The binder covered a mixed surface on its target, an ASCH domain-containing protein from unclassified Methanocorpusculaceae. The patch took in a loop near the N-terminus, a short strand with the loop that follows it, and parts of two helices. Nothing was measured in a laboratory: the structures and the effect of every change were computed.

Target sequence: MSKIILPFSQQMQAAIKDGRKCCTSRTHKKGEAGDIFSIDGQLFRITHIIEMYADSVAKELYGAEGFNSPAGFIGWWTANKGKFDPVQVLQVHFFAAVLPVQSVGFVSAAKV

Starting binder, an 88-residue minibinder: NKKILKEIVEIINNAIESAKSYNPKVDGEKFIEKFKKFLEKQLKKTEDPEIKKLLKQLIELVETYDPEKLSSVDALLDLKEDVFNIFM

At the start, the binder's third helix lay against target Ile5, Pro7 and Gln10. Its fifth helix presented acidic side chains to target Arg26, Lys30 and Lys81, and its C-terminal end reached target Ser9 and Asn80. Each candidate carried one or more replacements in the binder and was compared with the running best.

The first candidate, N85L, was predicted to impair binding severely. Binder Asn85, in the fifth helix, had rested on target Arg26 and formed a main-chain hydrogen bond with Ser9. With leucine, no reliable binding arrangement emerged, which suggests that a purely hydrocarbon side chain suited this partly polar site poorly.

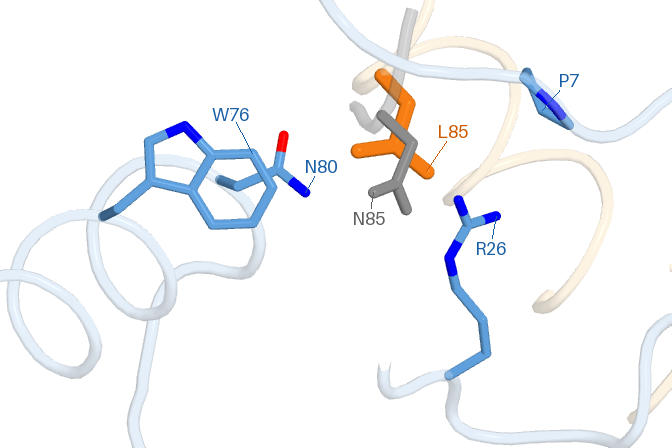
N85L beside target Pro7, Arg26, Trp76 and Asn80, with the old side chain gray, the new one orange and target residues blue. In every panel, a dashed line is a polar contact in that particular model; some don't hold up in repeat predictions, and the text doesn't count them.

With N85H, predicted affinity rose sharply. Histidine kept the main-chain bond to target Ser9, hydrogen-bonded to Arg26, and lay against Pro7 and Trp76 as well as the arginine. A flat ring with polar nitrogens can pack and hydrogen-bond at once, which probably explains the gain. This candidate became the running best.

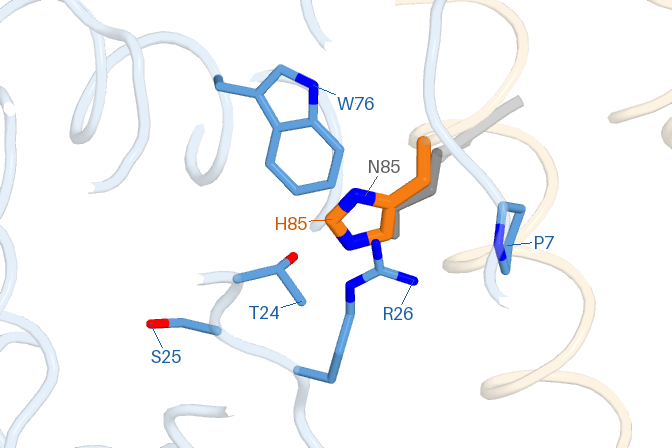
N85H with target Pro7, Ser25, Arg26 and Trp76.

Combining L54F, Q57M, D78E and M88L made the modelled interaction much weaker. In the third helix, binder Gln57 had hydrogen-bonded to the backbone of target Phe8, which methionine's side chain cannot do, and Phe54 found no lasting partner. Binder Glu78 kept the salt bridge to target Lys30 but left His28, while Leu88 reached Ser9 and Asn80. No single replacement could be blamed.

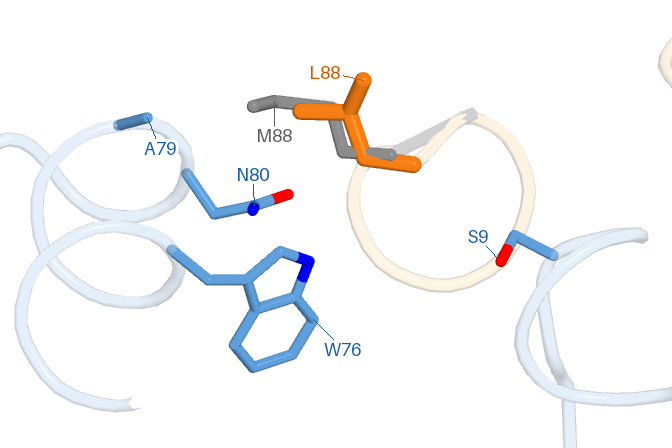
M88L near target Ser9, Trp76, Ala79 and Asn80.

The modelled interface deteriorated badly under L54Y, L61E, E81F and F84M, leaving no dependable pose. Binder Glu81 had bonded to target Thr27 and paired with target Lys81, roles that phenylalanine cannot fill. Position 61 acquired a charge where leucine had covered the nonpolar target residues Ile5 and Pro7. Either might have been costly.

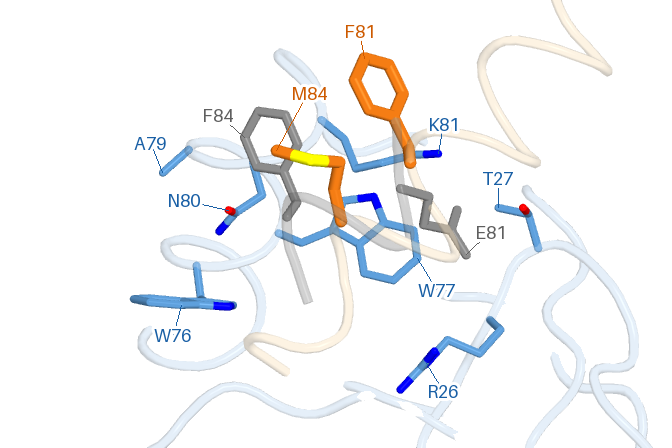
E81F and F84M among target Thr27, Trp76, Trp77, Asn80 and Lys81.

E7K, F31V, E60K and L61A together were predicted to be very harmful, and the complex could not be modelled with confidence. Binder positions 7 and 31 had made no lasting target contact, although shrinking Phe31 might have disturbed the binder's own fold. Binder Glu60 and Leu61 had both touched target Ile5, and alanine would offer that spot much less surface.

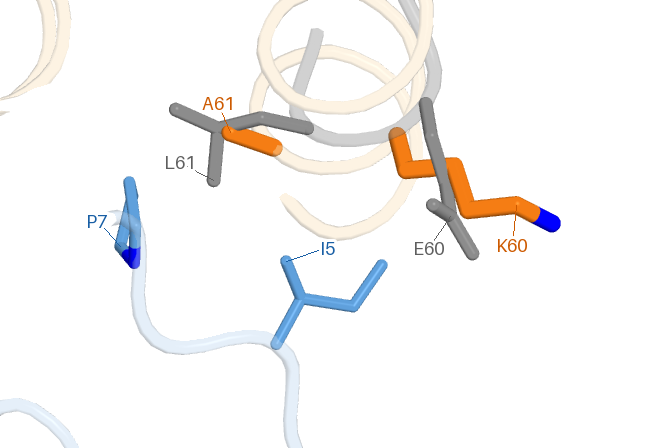
L61A and E60K opposite target Ile5 and Pro7.

The next candidate carried L54D, L77E, E81D and M88N, and the modelled interface improved. Binder Asp54 hydrogen-bonded to target Gln10, which leucine had only grazed. The shorter Asp81 preserved the bonds to target Thr27 and Lys81, while Glu77 had no regular partner. At the binder's terminus, Asn88 exchanged methionine's contact with target Ala79 for packing on Trp76 and Asn80 and backbone hydrogen bonds involving Ser9 and Trp76. Better polar pairing plausibly helped, but the credit belonged to the group, and all four entered the running best.

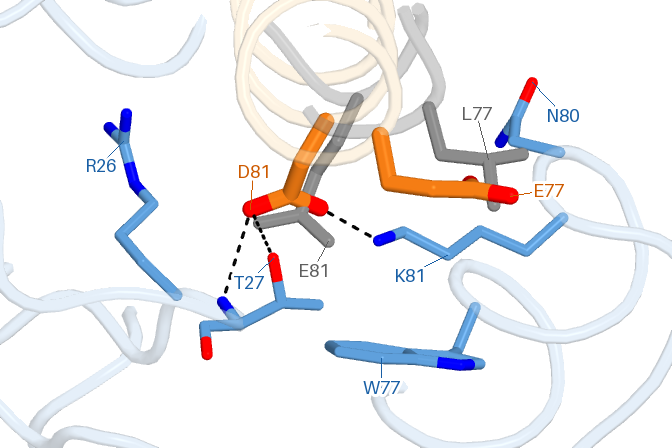
E81D and L77E near target Arg26, Thr27, Trp77 and Lys81.

Predicted affinity fell steeply with D81P alone. Proline merely brushed target Thr27 and Lys81, where aspartate had made hydrogen bonds and a salt bridge. Binder Asp78 and Asp82 also lost their respective pairings with target Lys30 and Arg26. Proline both removes the charge and tends to distort a helix, so the damage probably spread beyond one side chain.

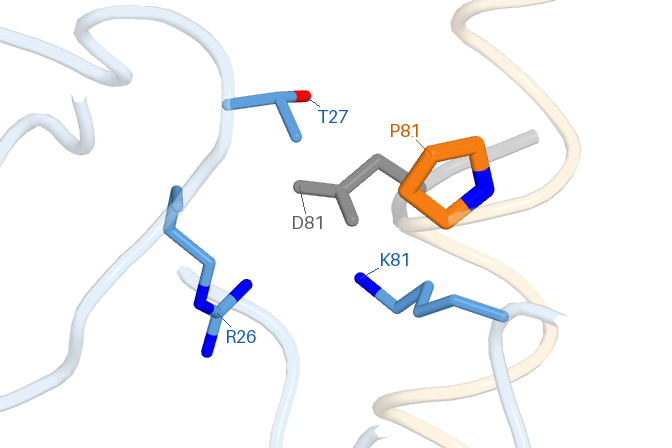
D81P with target Arg26, Thr27 and Lys81.

D54G, D82I, F84Y and H85Y were predicted to impair binding greatly. Binder Ile82 still touched target Pro7 but could not replace aspartate's salt bridges to Arg26 and Lys30. Binder Gly54 lost target Gln10, and Tyr84 retained only Asn80 from phenylalanine's contacts. Since binder Tyr85 kept target Ser9 and Arg26, the missing charge at 82 was a likelier cause, though an unproven one.

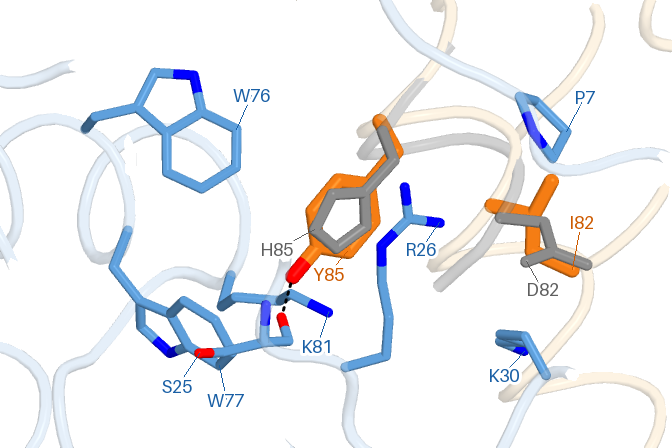
H85Y and D82I among target Pro7, Ser25, Arg26, Lys30 and Trp76.

With E50W, T64V, D82E and I86K, the modelled interaction became far weaker. Binder Glu82 conserved the salt bridges and Trp50 leaned on target Gln10, while Val64 slackened threonine's contact with Ile5. Binder Lys86 bonded to the backbone of target Phe8 as binder Gln57 lost its hold there. The lysine may have displaced the glutamine, but the contacts hardly explained so large a loss.

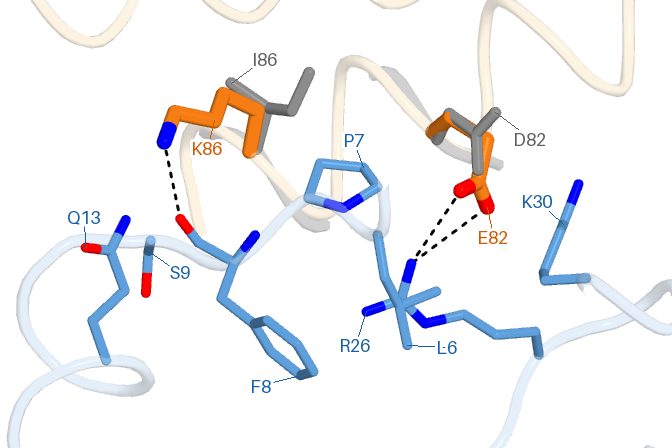
D82E and I86K near target Pro7, Phe8, Arg26 and Lys30.

The pair Q57V and D78T was predicted to be harmful. Valine, short and nonpolar, gave up the bond to the backbone of target Phe8 and scarcely reached Pro7. Threonine hydrogen-bonded to target His28 but surrendered the salt bridge to Lys30. The new bond apparently did not make up for those losses.

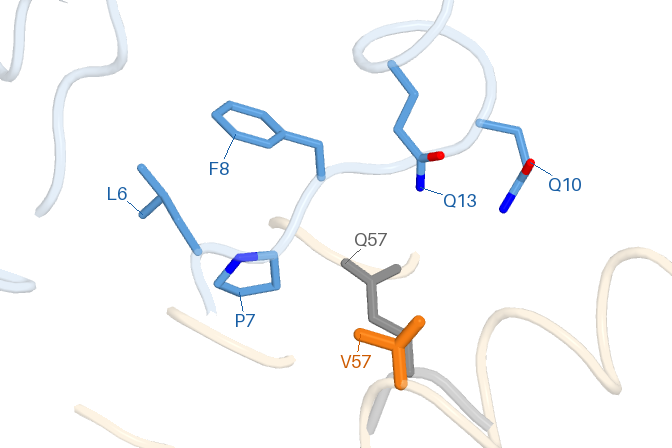
Q57V facing target Pro7, Phe8 and Gln10.

K56R with L61V made the modelled interaction stronger. Neither lysine nor arginine at binder position 56 held a target contact. Valine at 61 sat on target Pro7, whereas leucine had by then been touching Ile5, and binder Asp74 gained a backbone hydrogen bond with target His28. The smaller side chain may have let the helices settle better, though it was not tested alone. Both replacements joined the running best.

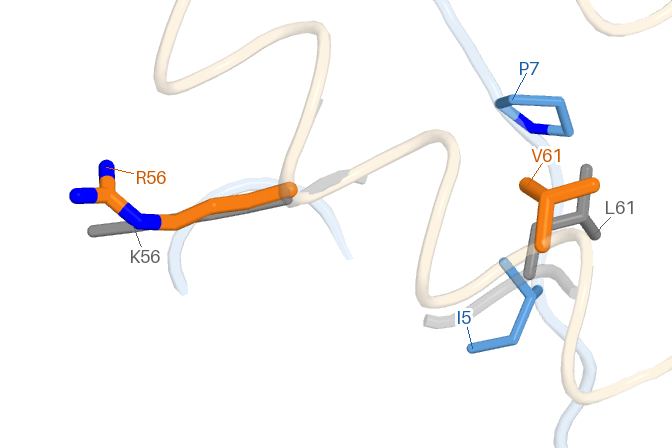
L61V and K56R with target Ile5 and Pro7.

V62I and F84I left predicted affinity essentially unchanged and were not kept. Binder position 62 stayed out of the interface. Binder Ile84 kept phenylalanine's contacts with target Asn80 and Lys81 but lost Trp76, which binder His85 picked up. Binder Asp81 also let go of target Thr27.

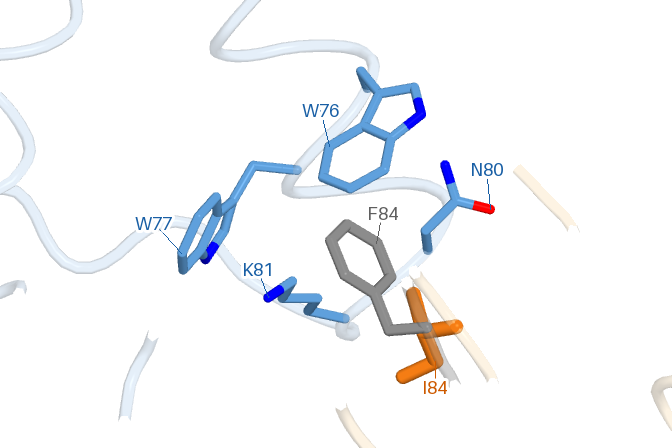
F84I, from the paired replacement, beside target Trp76, Asn80 and Lys81.

On its own, F84I was predicted to be harmless, and the running best stood. Again binder His85 took over target Trp76, and Asp81 released Thr27 while keeping its salt bridge. Position 84 thus appeared not to need an aromatic ring, and the Thr27 bonds seemed dispensable when other contacts compensated.

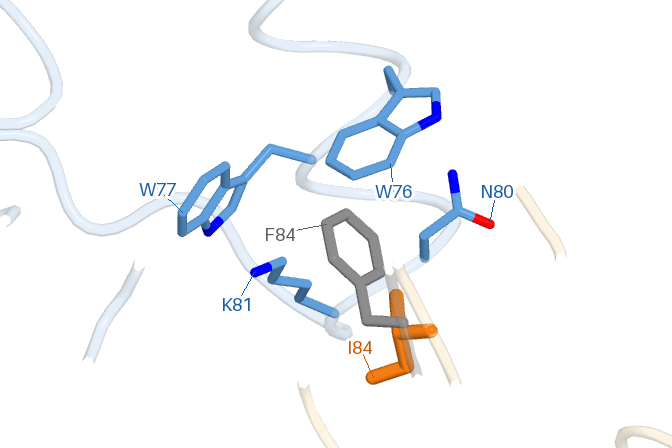
F84I alone beside target Trp76, Trp77, Asn80 and Lys81.

When D54M, D78H, F84I and I86Q were combined, the modelled interface deteriorated. Binder Met54 rested on target Gln10, and His78 bonded to target His28 at the expense of the Lys30 salt bridge. Binder Gln86 took up the backbone of target Phe8 while Gln57 moved to Gln13, echoing the exchange seen with Lys86. As F84I had been neutral alone, the other replacements were the likelier causes.

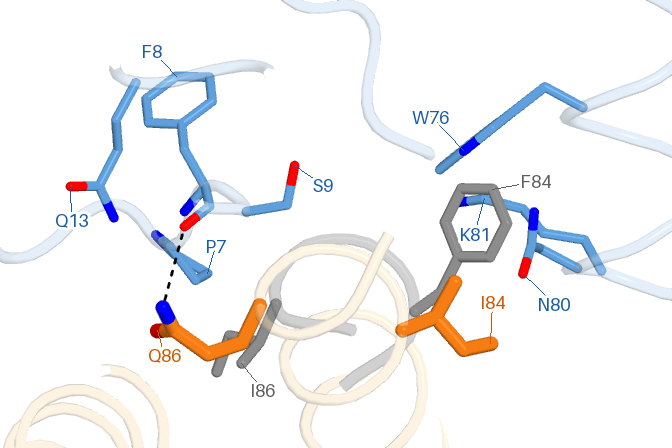
F84I and I86Q among target Pro7, Phe8, Gln13, Trp76 and Asn80.

D81V and D82R brought a large fall in predicted affinity, with no credible pose remaining. The two aspartates had paired with target Lys81 and Lys30. Removing one negative charge and reversing the other probably set the fifth helix against the basic surface it had complemented.

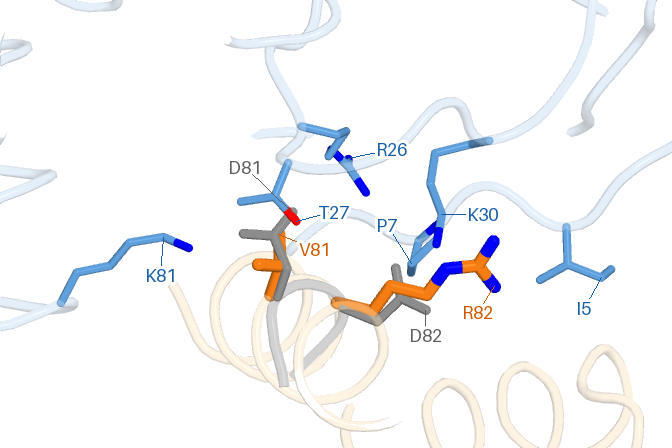
D81V and D82R, overlaid on the running best's pose, with target Arg26, Thr27, Lys30 and Lys81.

E63K made no appreciable difference to predicted binding and was set aside. This reversal fell on a third-helix position where neither side chain engaged the target, which likely explains the tolerance.

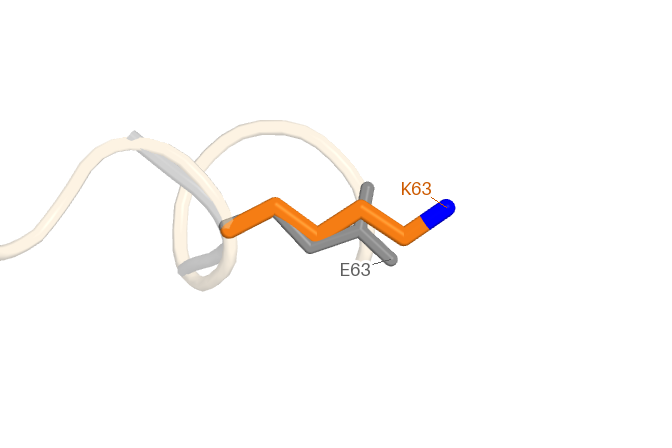
E63K, with no target residue close enough to be drawn.

The modelled interaction held steady with I86T, which was not adopted. Isoleucine had lain on target Pro7, whereas threonine only skimmed Pro7, Phe8 and Ser9. That nonpolar contact seemed to contribute little.

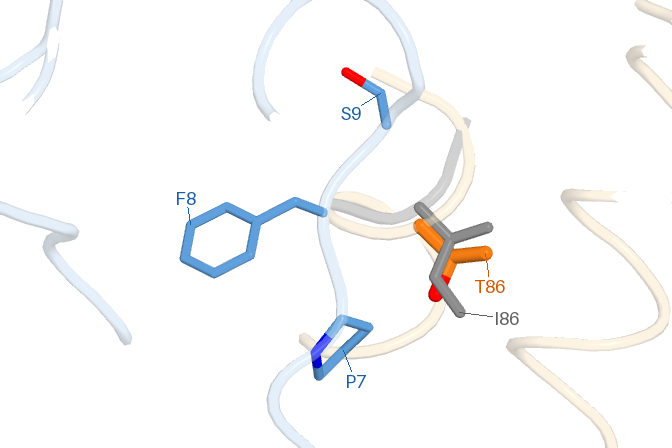
I86T near target Pro7, Phe8 and Ser9.

V61W together with E77T was predicted to impair binding heavily. Tryptophan covered both target Ile5 and Pro7, yet binder Thr64 came off Ile5 and Asp74 lost its bonds to target His28. Binder Glu77 had made only glancing contacts, and threonine made no lasting ones. The bulky ring may have wedged the partners apart.

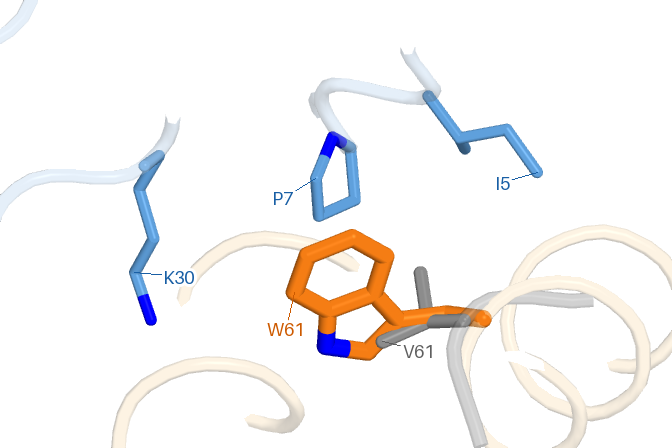
V61W with target Ile5, Pro7 and Lys30.

For E33K, I51E, D78N and I86T, the modelled interface was about as good as before, and none was carried forward. Binder positions 33 and 51 did not engage the target, and Thr86 again touched it lightly. Binder Asn78 stayed on target His28 and replaced the Lys30 salt bridge with a hydrogen bond, suggesting that aspartate's shape and polarity could suffice without its charge.

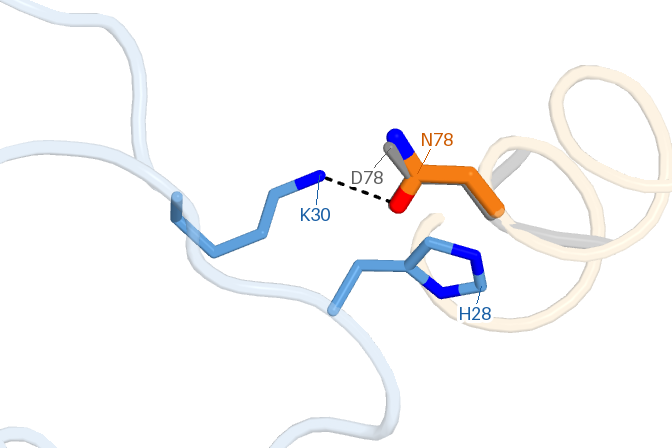
D78N between target His28 and Lys30.

The best design overall was the candidate that added K56R and L61V to N85H, L54D, L77E, E81D and M88N. Its interface was modelled with confidence, and its predicted binding was far better than that of the starting binder.

Final sequence: NKKILKEIVEIINNAIESAKSYNPKVDGEKFIEKFKKFLEKQLKKTEDPEIKKDLRQLIEVVETYDPEKLSSVDALEDLKDDVFHIFN

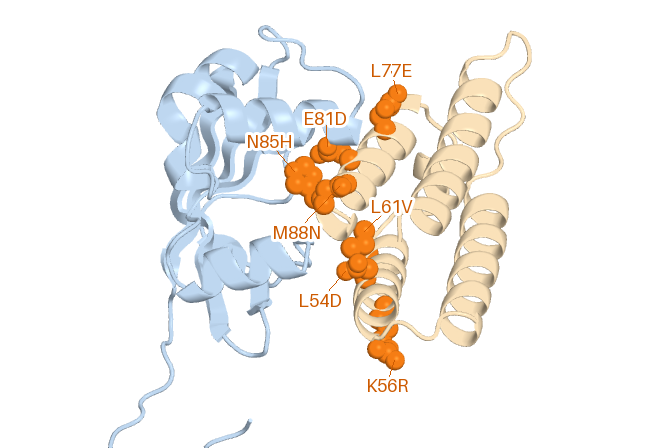
The final complex, with the target pale blue, the binder pale orange and the side chains that differ from the start as orange spheres.

On this target, the predictions favored a polar, acidic fifth helix. The clearest preference was for histidine at binder position 85, against target Ser9, Ser25 and Arg26. They also favored an acid at 81 facing target Lys81 and, less directly, aspartate at 82 facing Lys30. Aspartate or asparagine at 78 spanned target His28 and Lys30, with binder Asp74 bonding to His28 nearby. Phenylalanine or isoleucine served at 84, isoleucine or threonine at 86, and Asn88 met target Trp76 and Asn80. On the third helix, the favored designs had glutamine at 57 for the backbone of target Phe8 and a medium-sized aliphatic residue at 61 over Ile5 or Pro7.

The predictions argued most directly against leucine at binder position 85 and proline at 81. Evidence from combined replacements also counted against nonpolar residues at 81, a nonpolar or positive residue at 82, very small, bulky or charged residues at 61, and long polar side chains at 86 that might compete with binder Gln57.